Side-chain choices in a minibinder against a Fis family regulator

An exposed β-strand offers a binder backbone hydrogen bonds, but the side chains around it must be accommodated too. On the target here, a Fis family transcriptional regulator from Litorivivens sp., that meant fitting aromatic and aliphatic groups on a sheet alongside charged and polar groups on a helix. All structures and binding outcomes below were predicted, with no experimental measurements behind them.

Target sequence, possibly one domain of the protein: MRKTDKKRDNAIRLALTDACEQALEQIPGFKWLTHYVDYQRFPQSLKVVCIFESQSALLAANTAAHDVLMRKLVTEALADIGIAMPNPGTNISLQAE

Starting minibinder, 88 residues: QISLDLEVEASSVEDLMIQAPRKLVERLGLPRFVQASLELEDEGRFDLTVEAPGGIYRLTGSSDAEEVDDNTLRYRFADVEVERLPDQ

Predicted complex (target, then binder):
Amino acid sequence: MRKTDKKRDNAIRLALTDACEQALEQIPGFKWLTHYVDYQRFPQSLKVVCIFESQSALLAANTAAHDVLMRKLVTEALADIGIAMPNPGTNISLQAE
Amino acid sequence: QISLDLEVEASSVEDLMIQAPRKLVERLGLPRFVQASLELEDEGRFDLTVEAPGGIYRLTGSSDAEEVDDNTLRYRFADVEVERLPDQ
Repeated sequence: MRKTDKKRDNAIRLALTDACEQALEQIPGFKWLTHYVDYQRFPQSLKVVCIFESQSALLAANTAAHDVLMRKLVTEALADIGIAMPNPGTNISLQAE
Repeated sequence: QISLDLEVEASSVEDLMIQAPRKLVERLGLPRFVQASLELEDEGRFDLTVEAPGGIYRLTGSSDAEEVDDNTLRYRFADVEVERLPDQ
């Protein structure tokens, strides 16, 4: 990974820390998140994976519309640093451990 | 510096980004984390940053990948160094 890509990746990580802290406070069952990106196809390739503690926690989150909130928190944190996800419904994945 | 030899089989980059941080953190006995960022660098190096409530940890070391079949790569993480980063 190039040095400029490392700087951008660090900026994404810091922005997602804010989303992660809000999700931990507001979304029961949310546990952790990670991201990956192919910088040759940025920002379209940026994906965020949000991990819930169990399948039942993920189902409860979907029932309570916390999936919508999770995507909103991630999308807004990235927008605050100038990154627009073109397809939040597909670029943000919610999964269970 | 901690010597470590860990293999992860992954069917996609997304799968790797889920499995590797969890397995590396568990193997090294590091605290539970809430965010991870894994980079596979040129020259067979990796760089993983994990954020836990009590601090940020950076793991670096060697990585290589071997094709197991059409859909699966086996990643080997070795010679892992762990550094606690200053709060940023």

In the starting model, the binder's third strand paired with the target's backbone at Leu33, while its first helix lay against target Tyr36, Val49 and Ile51. Each variant was made from and compared with the baseline, the best design up to that point. All changes were in the binder.

Ile18→Asp in the first helix, Ala36→Tyr in the third strand and Glu51→Thr in the fourth together ranked far worse. Ile18 had rested on target Val49 and Ile51, Ala36 had paired with target Leu33, and Glu51 had formed a salt bridge with target Arg13. The variant could not be placed reliably on the target, and no single change could be blamed. The start remained the baseline.

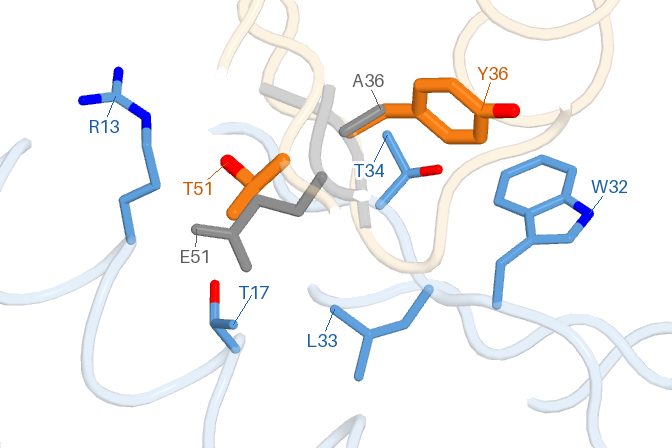
Ala36→Tyr and Glu51→Thr near target Arg13, Thr17 and Leu33, with old side chains gray, new ones orange and target residues blue. Here and below, any dashes link polar atoms that lie close in one sampled model; a bond that most other predictions lack is treated as absent in the text.

With Glu39→Val, in the third strand, computed binding went up sharply. The glutamate had touched target Met1 but sat near the like charge of target Asp9. Valine kept the Met1 contact and added target Tyr39. Relief of repulsion probably helped, as may valine's preference for strands. This variant became the baseline.

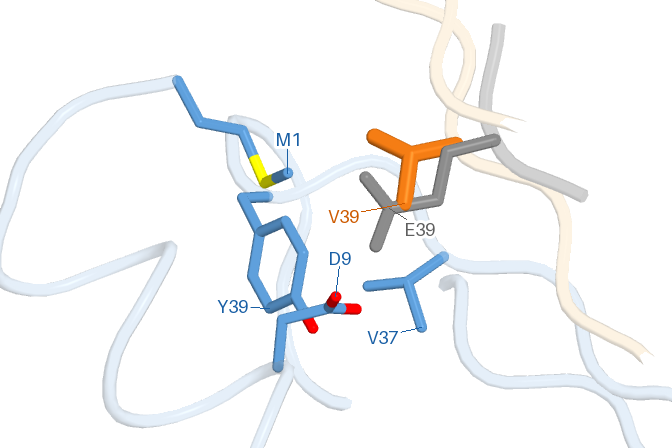
Glu39→Val near target Met1, Asp9 and Tyr39, with the old binder laid onto the new pose.

Ile18→Arg reduced predicted binding and was set aside. In the baseline, this helix residue lay against target Trp32, Val49 and Ile51. Arginine kept Ile51 and hydrogen-bonded to target Gln95, but the new polar bond apparently did not repay the lost hydrophobic packing.

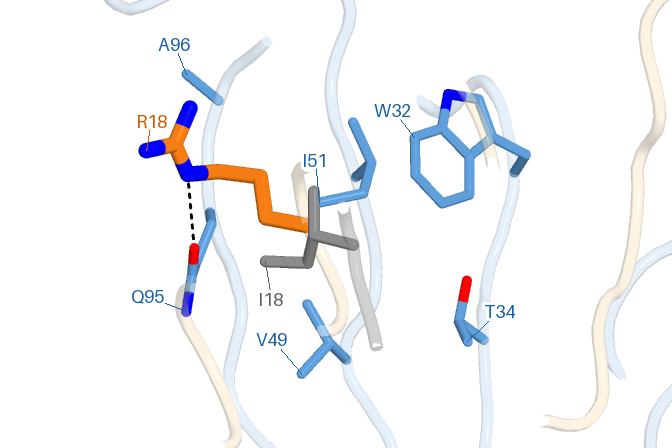
Ile18→Arg among target Trp32, Val49, Ile51 and Gln95.

Ile18→Leu ranked far worse. Of isoleucine's partners, leucine retained only target Ile51, and binder Pro21 also lost touch with target Trp32. Since the two side chains are isomers, shape seemed to matter here beyond hydrophobicity: isoleucine branches next to the backbone, leucine one carbon farther out.

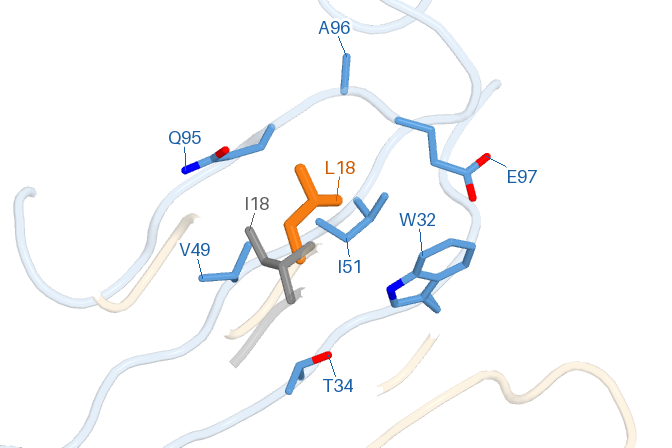
Ile18→Leu beside target Trp32, Val49 and Ile51.

When Glu14→Leu, Gln35→Val and Glu41→Asp were combined, computed binding went down steeply. From the helix, Glu14 had hydrogen-bonded to target Ser93 and Gln95; from the third strand, Gln35 had bonded to target Thr17 and Glu41 to the backbone of target Met1. No trustworthy model of the complex emerged, so the cause remained unclear.

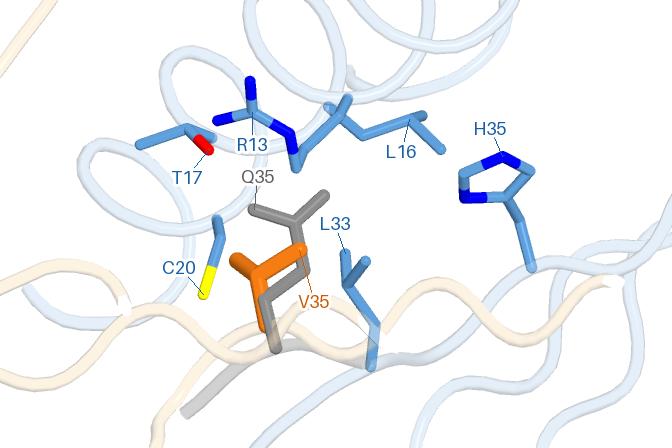
Gln35→Val near target Leu16, Thr17 and Leu33.

Gln35→Asn alone greatly reduced predicted binding. The shorter amide still hydrogen-bonded to target Thr17 and added a bond to the backbone of target Arg13, but no longer reached target Leu16 or Leu33. This suggested that glutamine's extra methylene supplied useful nonpolar contact. Gln35 stayed.

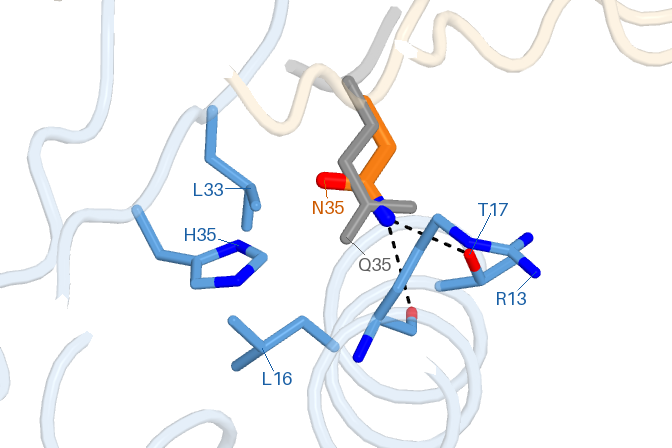
Gln35→Asn with target Arg13, Leu16, Thr17 and Leu33.

Phe33→Pro, in the loop before the third strand, improved predicted binding and was carried forward. Both residues leaned on target Trp32, and binder Val34 actually lost a backbone hydrogen bond to target Leu33, so the contacts did not readily explain the gain. Proline restricts backbone motion and may have held the loop in a suitable shape.

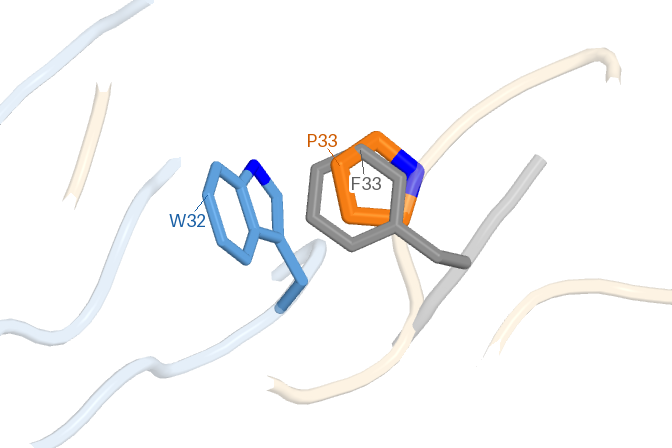
Phe33→Pro beside target Trp32.

The helix change Arg22→Tyr ranked far worse. Arginine had formed a salt bridge with target Glu97, whereas tyrosine found no lasting partner, and binder Ile18 slipped off target Trp32. A long, positive side chain appeared to suit this acidic end of the target better than a neutral ring.

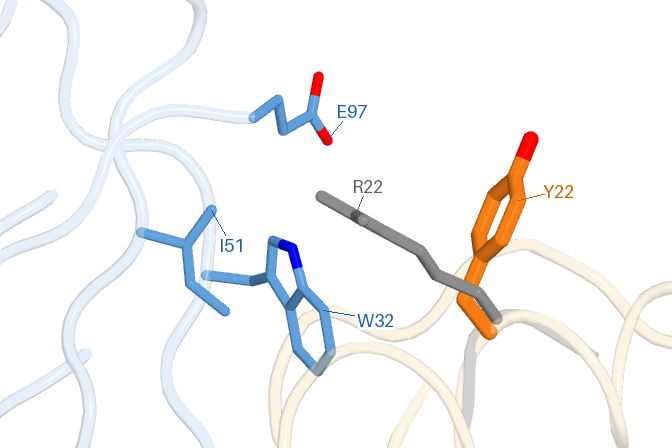
Arg22→Tyr near target Trp32, Ile51 and Glu97.

For Ile18→Asn with Ser37→Lys and Glu41→Ile, computed binding went far down. Asn18 traded target Trp32 and Val49 for hydrogen bonds to target Gln95 and the Ala96 backbone. In the third strand, Lys37 gained a salt bridge with target Asp9, while Ile41 lost the hold on target Met1. The new polar contacts seemingly failed to offset the losses, though the changes could not be judged separately.

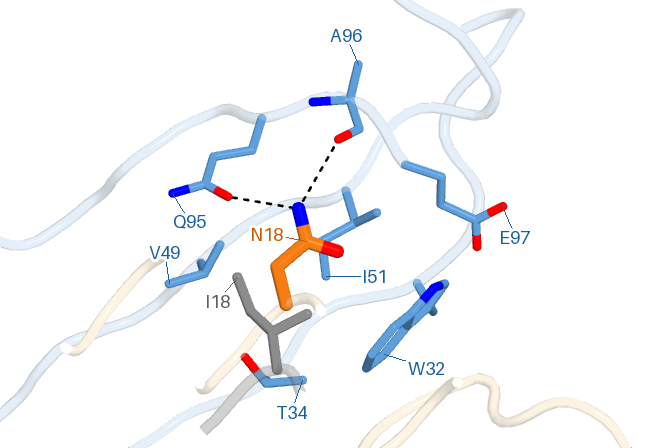
Ile18→Asn among target Trp32, Val49, Gln95 and Ala96.

Asp47→Val, in the fourth strand, ranked worse and was not kept. Either side chain touched target Met1. Elsewhere, binder Met17 lost target Val48 and binder Gln35 regained target Leu16, small shifts that offered no clear explanation.

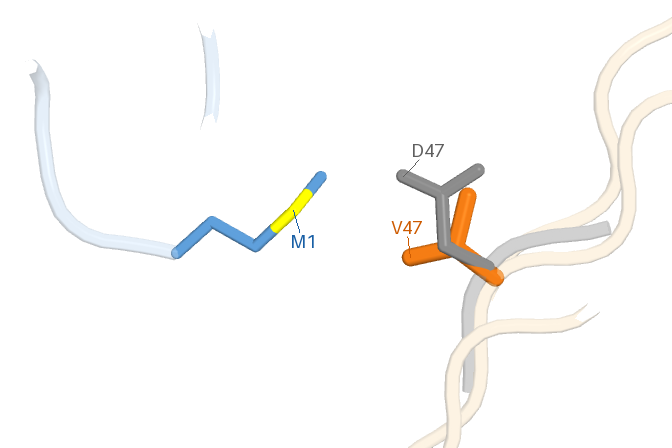
Asp47→Val beside target Met1.

Together, Met17→Leu, Leu40→Lys and Asp42→Asn strongly reduced predicted binding. Met17 had spread from the helix across the target's sheet, whereas leucine kept only target Tyr36 and a backbone hydrogen bond to target Thr34. In the third strand, Lys40 added backbone pairing with target Val37, but Asn42 in the following loop let go of target Gln40. Binder Val39 and Asp47 also lost target Met1. Any of these losses might have contributed.

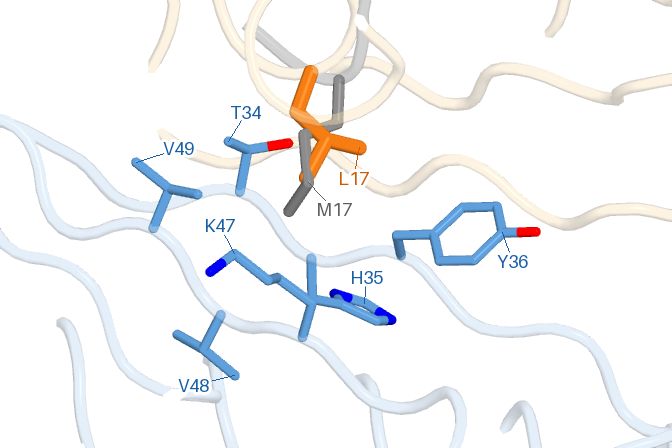
Met17→Leu against target Thr34, Tyr36, Lys47 and Val49.

Met17→Ala, Val34→Leu and Leu59→Ala jointly ranked better and entered the baseline. Ala17 gave up methionine's packing but kept the backbone bond to target Thr34. Binder position 34 only grazed the target before and after, and position 59, in the fifth strand, had no persistent contact. Binder Glu14 and Arg32 gained contacts with target Lys47 and Lys31, respectively, and binder Ala36 a backbone bond to Thr34. The binder may have settled differently, but the contacts identified no responsible change.

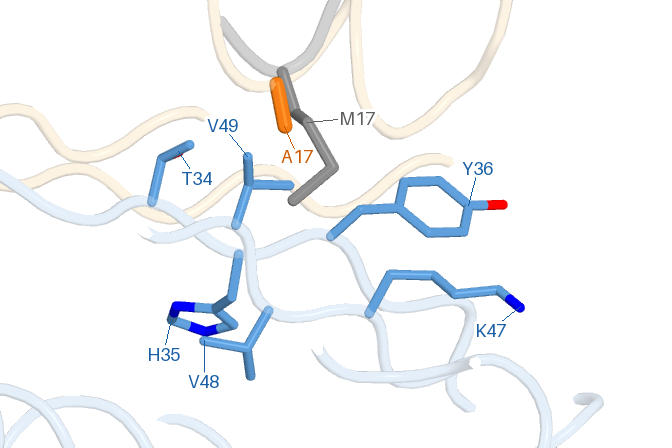
Met17→Ala against target Thr34, Tyr36, Lys47 and Val49.

Ser37→Asn left predicted binding essentially unchanged. Serine had hydrogen-bonded to target His35 and touched target Arg13; asparagine bonded to target Asp9 and Arg13 and touched His35. This looked like an even exchange of polar contacts, and the baseline kept serine.

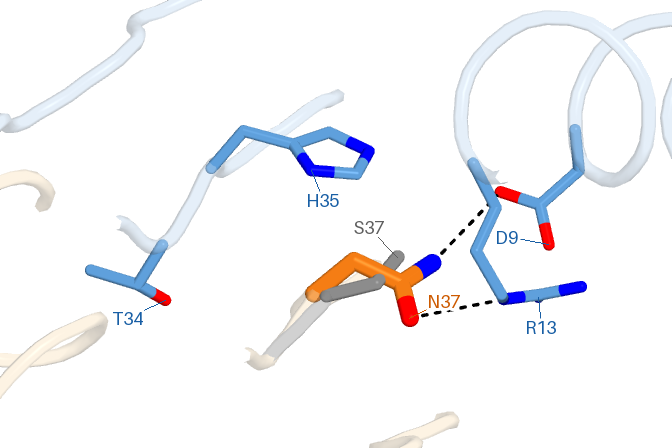
Ser37→Asn near target Asp9, Arg13 and His35.

With Ala17→Thr, Gln35→Ile and Leu38→Trp, computed binding went down sharply. Thr17 added contact with target Tyr36, and Ile35 stayed against target Leu33 but lost the hydrogen bond to target Thr17. Trp38 preserved leucine's strand pairing, while binder Asp42 parted from target Gln40 and Arg41. The bulky tryptophan might have disturbed that end of the interface, although no variant tested it alone.

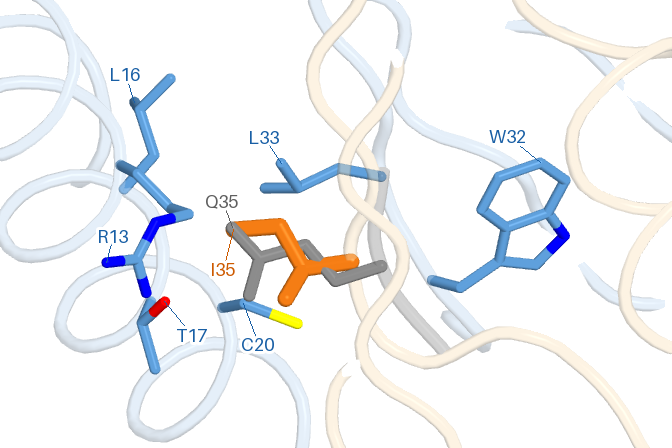
Gln35→Ile near target Leu16, Thr17 and Leu33.

The combination of Ile18→Val, Gln35→Leu and Glu41→Asp ranked about the same, leaving the baseline in place. Valine, branched like isoleucine, retained target Trp32, Val49 and Ile51. Leu35 lacked glutamine's hydrogen bond but lay against target Thr17, Cys20 and Leu33, and Asp41 lost target Met1. Preserved packing may explain the tolerance, though gains and losses could also have cancelled.

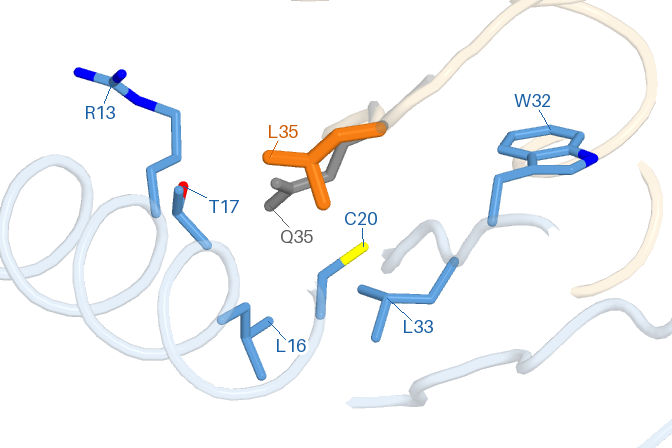
Gln35→Leu near target Thr17, Cys20 and Leu33.

Ile18→His reduced predicted binding. Histidine kept target Val49 and Ile51 and hydrogen-bonded to the backbone of target Ala96. Like arginine and leucine before it, however, it lost target Trp32, a plausible shared cost. The salt bridge from binder Arg22 to target Glu97 also disappeared.

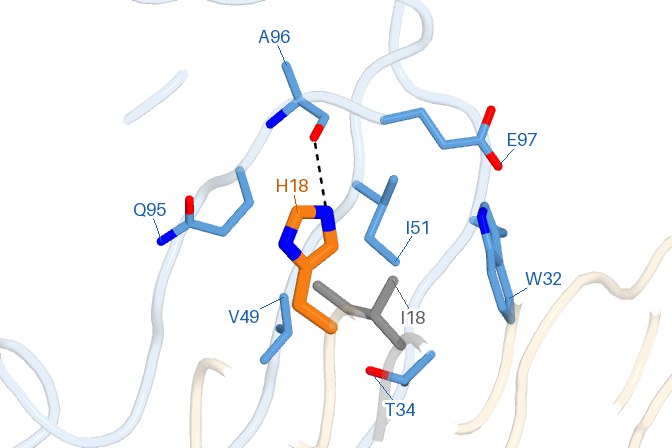
Ile18→His among target Trp32, Val49, Ile51 and Ala96.

The best design overall carried Met17→Ala, Phe33→Pro, Val34→Leu, Glu39→Val and Leu59→Ala. It ranked far better than the start, and its interface was predicted with confidence.

Final sequence: QISLDLEVEASSVEDLAIQAPRKLVERLGLPRPLQASLVLEDEGRFDLTVEAPGGIYRATGSSDAEEVDDNTLRYRFADVEVERLPDQ

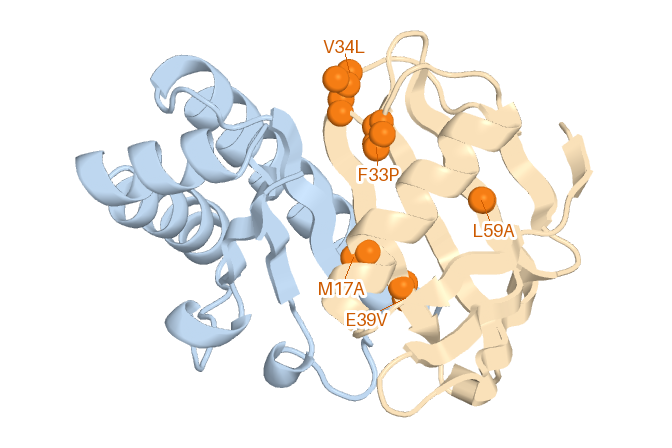
The whole final complex, with the target pale blue, the binder pale orange and side chains that differ from the start as orange spheres.

The predictions favored a binder whose Ala36, Leu38 and Leu40 paired through their backbones with the target strand from Leu33 to Val37. Along that edge they preferred proline to phenylalanine at binder position 33, and valine to an acid at 39, near target Asp9. Binder position 37 accepted serine or asparagine. Position 35 suited glutamine, which reached both target Thr17 and Leu33; leucine was tolerated in one combination, but the shorter asparagine fared badly.

On the binder's helix, the predictions favored a β-branched hydrophobic residue at 18, spanning target Trp32, Val49 and Ile51, and arginine at 22, facing target Glu97. Position 17 could be as small as alanine, at least alongside its companion changes. What they disfavored was like charge near target Asp9, loss of the Glu97 salt bridge, valine in place of binder Asp47, and extra hydrogen bonds bought at the expense of well-fitted nonpolar packing at binder positions 18 and 35.